User: What stands out at this site on the target, a response regulatory domain-containing protein from Rhodospirillales?

Reply: A phenylalanine, whose ring lies among aliphatic side chains with charged residues around the edge. All structures and binding outcomes here are computed predictions, not measurements.

User: The target sequence is: MATLLLIEDDLMVRATLRQILERAGHVVIEADHGGEGLSKLEQQHIDLMITDIIMPEKEGIETIIEARRRHPQLPIMAISGGGRTRNMDFLEVARQAGADSTMAKPLRAQQLVDEIDQLLRA

The starting binder, a 65-residue minibinder, is: DRQLFAILMALLRLIIRYARRIARRARDEDEDEGEEEEEEDREQLRFLMRLFRRIFRRYIREAAQ

Computed backbone of the complex, before any changes:
Amino acid sequence: MATLLLIEDDLMVRATLRQILERAGHVVIEADHGGEGLSKLEQQHIDLMITDIIMPEKEGIETIIEARRRHPQLPIMAISGGGRTRNMDFLEVARQAGADSTMAKPLRAQQLVDEIDQLLRA
Amino acid sequence: DRQLFAILMALLRLIIRYARRIARRARDEDEDEGEEEEEEDREQLRFLMRLFRRIFRRYIREAAQ
């Protein structure tokens, strides 16, 4: 049981992910861009942050950098959408920025839940 | 901060990879088949270069402190 910060600008994707995570027993705090996400990270207790790294304002990688600097121990999962090369290429950048795990869209519900549970145990 | 430098190096490797892919498609001359993928590669390259510029500015600013 954990409080998860979900940063995703696509309303339908965000709603789908929220439902998956809430059914798994987690509390979900939503944000639609990196700035909102960082503000919520400062306003309340967050056990794990999930962020899309490809967003219109290019805030995903920079959000990870800031979150890691302010919260060295916070588990961070990066998700990326689209293409075959996009997954591999951007995942390394996300790891260098401080992400502990990365997953590609489309996300499988059980895989997402399992990976989050692993990060929370670490 | 060595983290920003590592990020810049990863971005540079990606920029070079995408630039090489675009150059190879221009030489291979199958323009009809590669048109959609070439546009995707160009979009990715533009995104990577903008991100590189932002991270580089941050790196320089912090190094001057």

How do they meet?

Reply: The binder's first helix runs along the target's I65, D89, V93, Q96 and A97. Its second covers that phenylalanine, F90, and the target's I54 and I61. Each trial makes substitutions in the binder and is compared with the reference, the best design so far.

User: Would you expect R17K, in the first helix, to help the binder engage the target?

Reply: No, predicted engagement seems unaffected. Lysine keeps arginine's salt bridge to the target's D89, so either positive side chain appears to serve. The binder's R13 also pairs with the target's E92, without evident benefit. The start remains the reference.

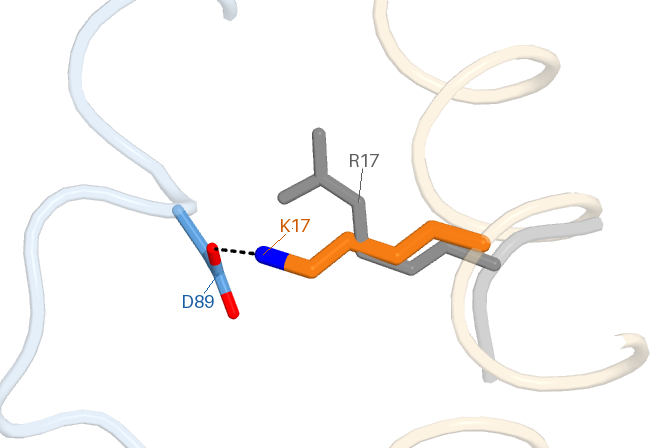
R17K beside the target's D89, with the old side chain gray, the new one orange and target residues blue. These views use one predicted model apiece and draw its polar contacts as dashes; the text counts only contacts that most of the models share.

User: Would the L4V variant bind less well than the reference?

Reply: Yes, it is predicted to bind less well. L4, early in the first helix, only grazes the target's I65 and R69, yet with valine no reliable pose emerges. Such light contact hardly explains the loss, though valine's lower helix propensity could contribute. L4 stays.

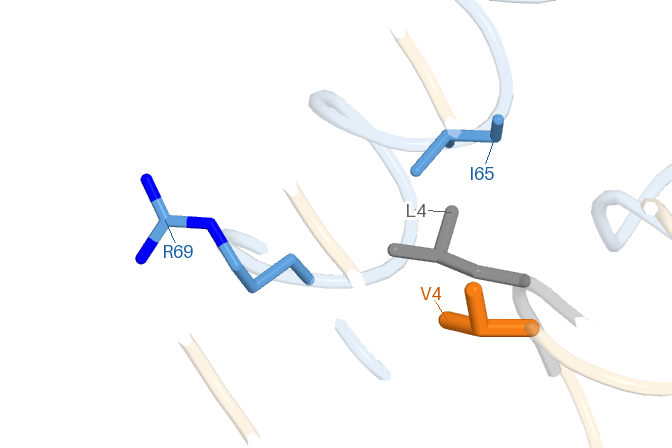
L4V near the target's I65 and R69.

User: Should R17Y with R50S be avoided?

Reply: Not necessarily; the pair is predicted to be neutral. Y17 gives up the salt bridge to the target's D89 and just brushes N87, while position 50 makes no lasting contact either way. Nearby, the binder's Y18 loses its hydrogen bond to D89, and its L14 replaces Q44 against the target's F90. The bridge seems dispensable here, and the reference stands.

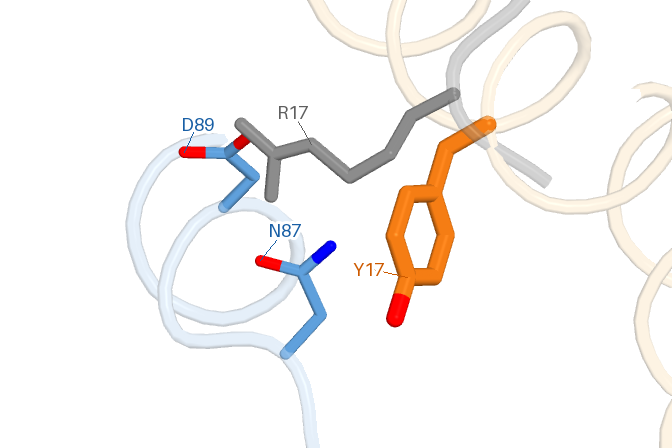
R17Y with the target's N87 and D89.

User: Does F47Y, in the second helix, outperform the reference at binding?

Reply: No, they are predicted to perform alike. F47 rests on the target's I54 and F90. Tyrosine keeps F90 but leaves I54 and hydrogen-bonds to the target's E59, perhaps an even trade of nonpolar for polar contact. It is not kept.

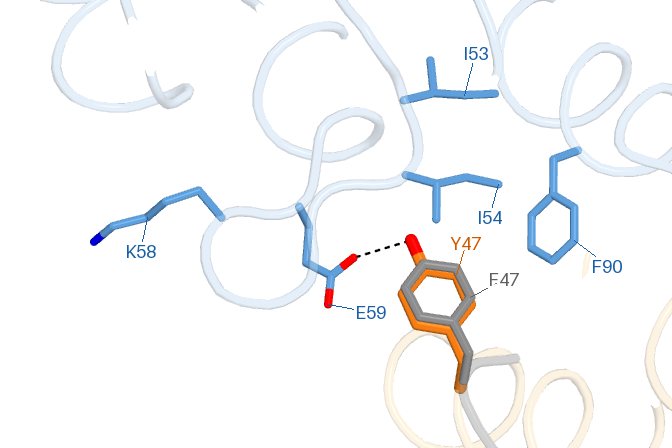
F47Y among the target's I54, E59 and F90.

User: Gain, loss or no change from A10L?

Reply: A predicted gain. Alanine in the first helix scarcely reaches the target's E92 and V93, whereas leucine packs against both. The larger side chain probably fills spare room over V93 and the carbon stem of E92. The binder's Y18 loses its hydrogen bond to the target's D89, but this variant still becomes the reference.

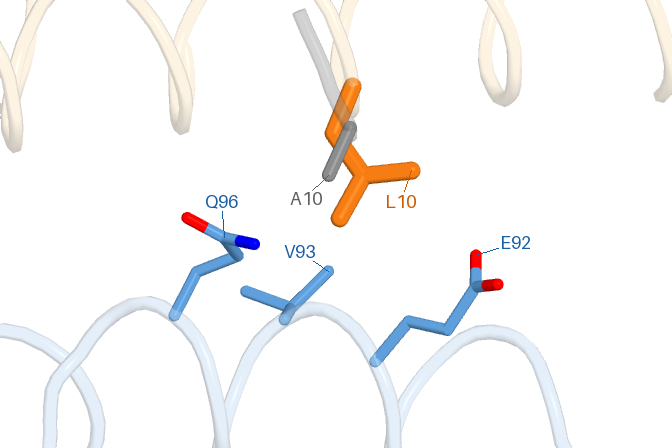
A10L facing the target's E92, V93 and Q96.

User: Would you expect R17K with R54H to help?

Reply: No, modelled engagement seems unchanged. K17 again pairs with the target's D89. In the second helix, R54 lies against the target's E59 and E62 and forms a salt bridge with the latter; histidine retains only the packing on E62. That bridge looks expendable, although the binder's Y18 regains its hydrogen bond and may compensate. Neither substitution is kept.

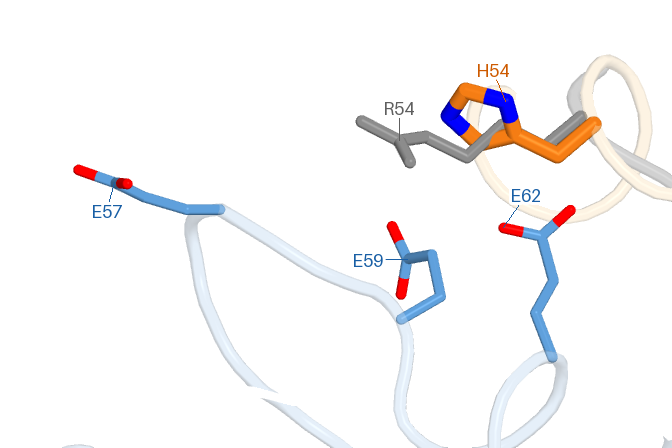
R54H near the target's E57, E59 and E62.

User: Would R54H with the binder's E62N bind less well than the reference?

Reply: Yes, less well in the prediction. H54 behaves as before, while N62 loses the salt bridge that the binder's E62 makes with the target's R69. Since R54H is tolerated alongside R17K, suspicion falls on E62N, though it is not tested alone. Both are dropped.

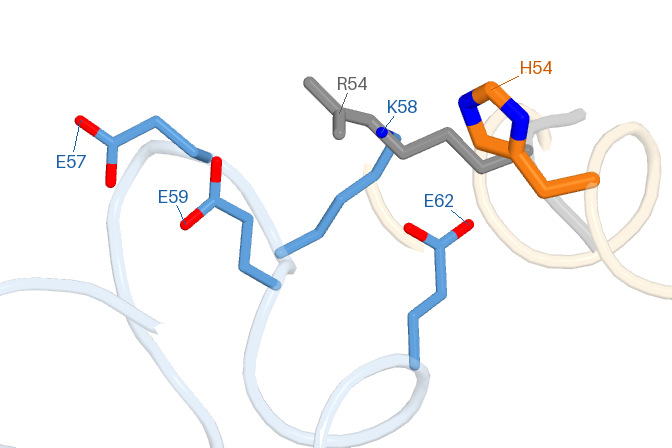
R54H with the target's K58, E59 and E62.

User: Should the combination of L14I, E40I and L51K be avoided?

Reply: Yes, predicted binding drops sharply, and no dependable pose remains. In the reference, L14 packs against the target's D89, E40 forms a salt bridge with its R84, and L51 sits on its E59 and I61. Burying lysine's charge beside I61 is a plausible cause, but the three substitutions cannot be separated. None is kept.

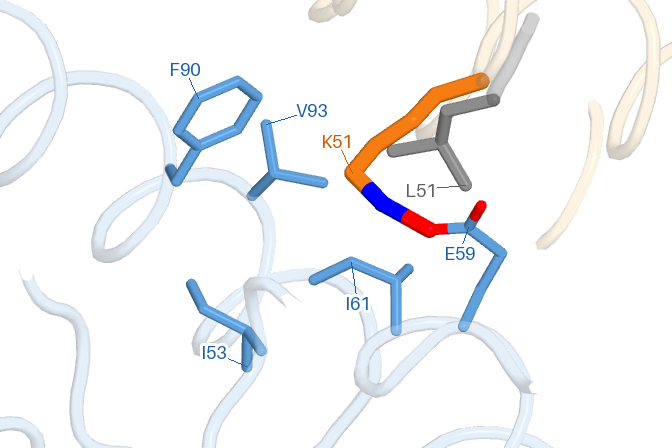
L51K among the target's E59, I61, F90 and V93.

User: Does L10V with Q44Y outperform the reference?

Reply: No, their predicted binding is alike. Valine still reaches the target's E92 and V93, suggesting that it can stand in for leucine. Q44 lies on the target's F90, whereas Y44 turns to R86, packing against it and hydrogen-bonding to its backbone. The binder's E40 and D41 also pair with R86, but its F47 leaves the target's I54. The reshuffling brings no net benefit, so the reference holds.

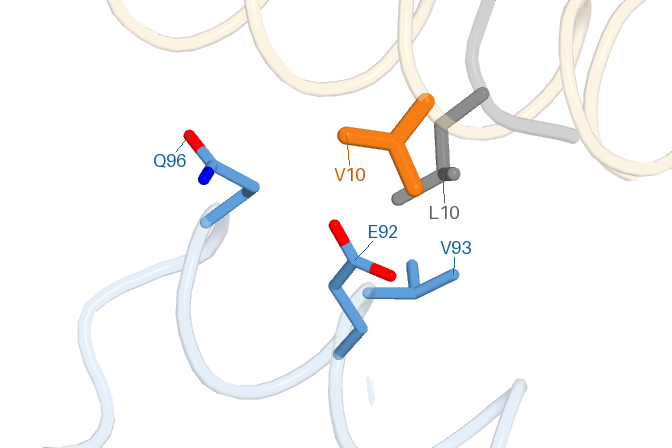
L10V facing the target's E92, V93 and Q96.

User: Gain, loss or no change from Q44D with F47W?

Reply: A gain is predicted. D44 stays against the target's F90 and adds a salt bridge to R84. W47 keeps the target's I54 and F90 and exchanges E59 for I61, so its broad ring has more nonpolar surroundings. The binder's Y18 also recovers its hydrogen bond to the target's D89. Either substitution could be responsible, and both enter the reference.

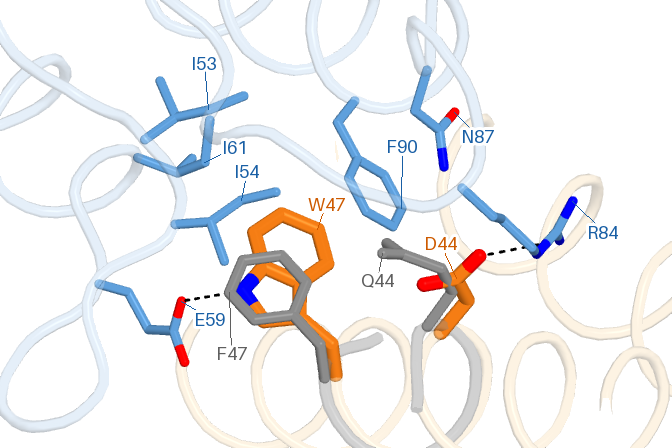
F47W and Q44D with the target's I54, I61, R84 and F90.

User: Would you expect L4Y, D41Y and L51V together to help?

Reply: No, they should hinder predicted engagement. L4 now packs on the target's I65; tyrosine does too, adding a hydrogen bond to R69. V51 touches the target's I61, as leucine does, and position 41 has no steady contact before or after. These contacts do not explain the decline, though valine might fill its space less fully. The reference is unchanged.

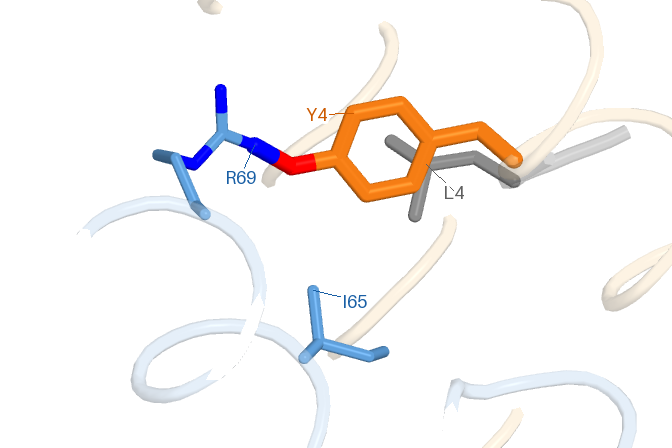
L4Y beside the target's I65 and R69.

User: Would a variant with D1R, L11I and R17E bind less well?

Reply: Yes, weaker binding is expected. Both charge reversals break salt bridges: R1, at the binder's tip, only skims the target's R69, and E17 no longer holds the target's D89. I11 keeps leucine's contact with the target's V93. Placing like charges near each other may be the problem, but no single substitution can be blamed. All are discarded.

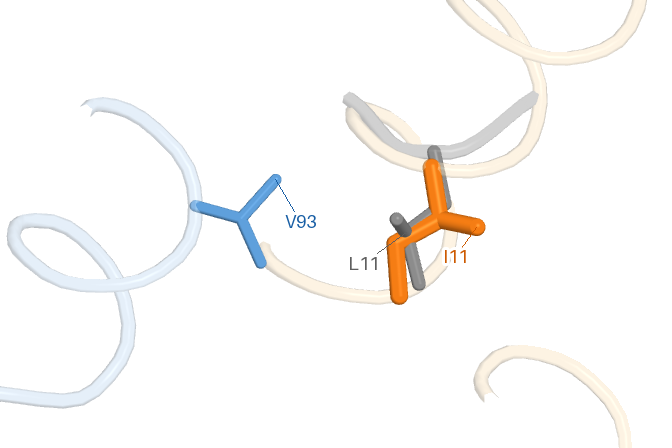
L11I against the target's V93.

User: Should E40Q with D41T be avoided?

Reply: Not necessarily; the computed effect is neutral. Q40 loses glutamate's packing and salt bridge with the target's R84 and barely meets R86. Position 41 still has no stable partner. The binder's D44 also pairs with R84, which may make E40's charge redundant. The reference stays.

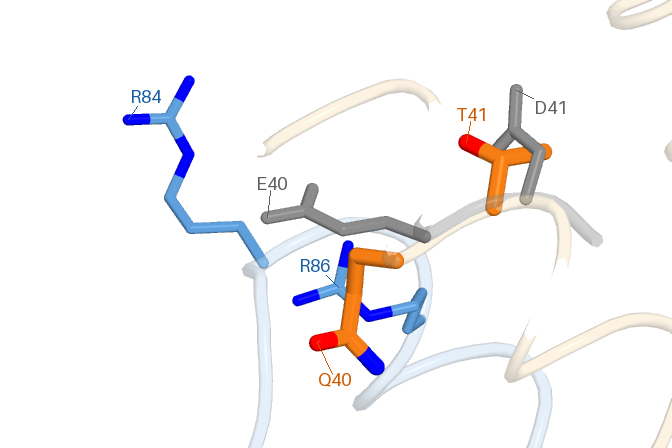
E40Q and D41T near the target's R84 and R86.

User: Does D1E with L4H outperform the reference?

Reply: No, it is predicted to underperform. E1 keeps the negative charge but loses the salt bridge to the target's R69, and the more polar H4 hardly touches I65. Farther away, the binder's R58 loses its bridge to the target's E66. The start of the first helix seems sensitive to side-chain shape, and neither substitution is kept.

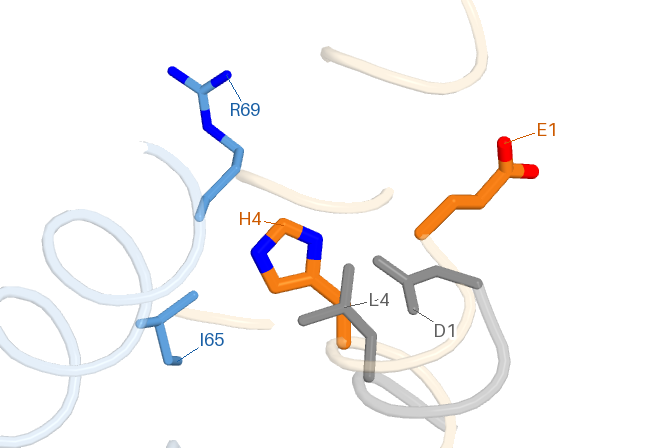
L4H and D1E near the target's I65 and R69.

User: Gain, loss or no change from Q3R, L48F and R58M?

Reply: A modelled gain. Q3 hydrogen-bonds to the target's backbone at Q96 and A97; arginine keeps the A97 bond and also packs against that residue. F48 replaces leucine on the target's F90, bringing ring against ring. M58 gives up the salt bridge to the target's E66 but removes a positive charge close to its R69. Any of these might contribute, and all three join the reference.

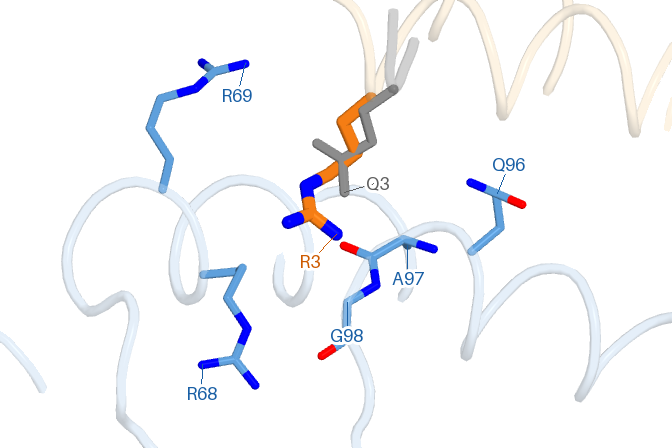
Q3R with the target's Q96, A97 and G98.

User: Would you expect R3Y, E43D and F48D to help?

Reply: No, they should greatly hinder engagement, with no trustworthy pose predicted. The substitutions replace R3, which holds the target's A97, and F48, which covers its F90; E43 has no steady contact to lose. Aspartate at 48 would put a charge on a nonpolar patch, a likely but unproven cause. The reference is retained.

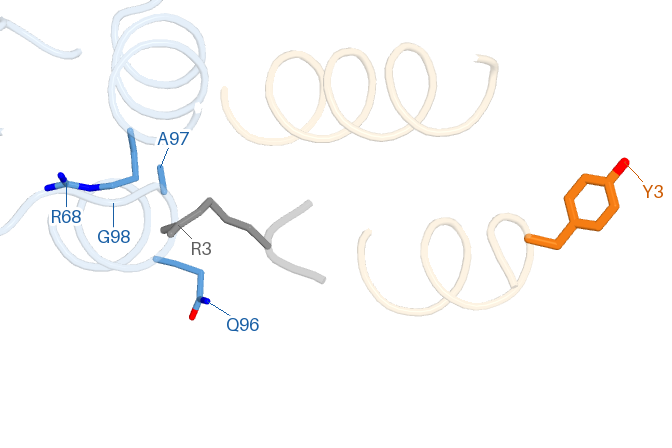
R3Y, laid onto the earlier design's pose, near the target's R68, Q96 and A97.

User: Would A6N with L14F bind less well than the reference?

Reply: No, about as well, by prediction. N6 rests on the target's Q96 just as alanine does. F14 keeps leucine's contact with the target's D89 and extends to E92 and V93, so there appears to be room for a ring but no reward. Neither is adopted.

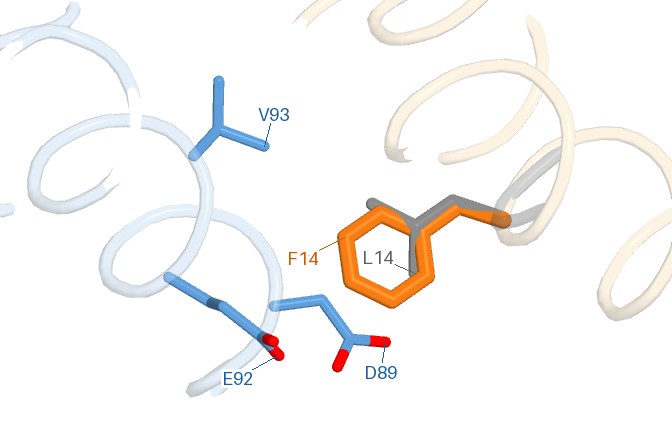
L14F across the target's D89, E92 and V93.

User: Which design is best overall?

Reply: The one carrying Q3R, A10L, Q44D, F47W, L48F and R58M. It is predicted to bind far better than the start, with a confidently modelled interface.

Its sequence is: DRRLFAILMLLLRLIIRYARRIARRARDEDEDEGEEEEEEDREDLRWFMRLFRRIFRMYIREAAQ

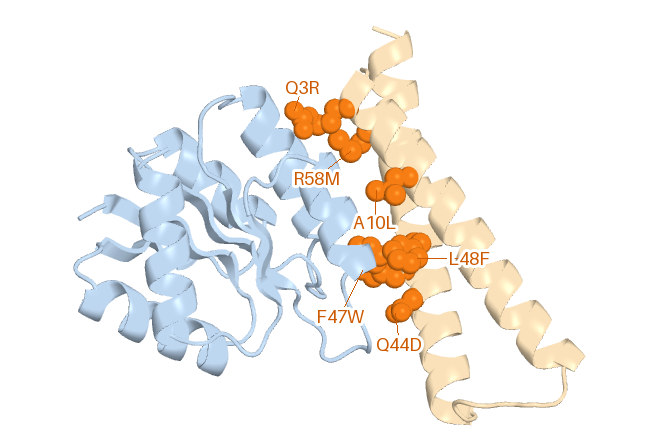
The whole final complex, with the target pale blue, the binder pale orange and side chains that differ from the start as orange spheres.

User: So what does this target want from a binder?

Reply: The predictions favor broad nonpolar cover from both helices. On the first, binder L4, I7, L10 and L11 lie across the target's I65, V93 and A97, and R3 holds the backbone of A97. The clearest single lesson is a hydrophobic side chain larger than alanine at position 10. On the second, aromatic W47 and F48 meet the target's F90, with W47 also reaching I54 and, together with L51, I61.

At the rim, the favored design has acidic binder D1 and E62 facing the target's R69, D44 facing its R84, and uncharged M58. The salt bridges from binder positions 17, 40 and 54 seem less important, and extra contacts do not always help.

The predictions argue against replacing binder L4, introducing charge at 48 or 51, reversing the charges at 1 and 17, or removing the acid at 62. Apart from L4V, those warnings rest on combined substitutions, so each remains an inference.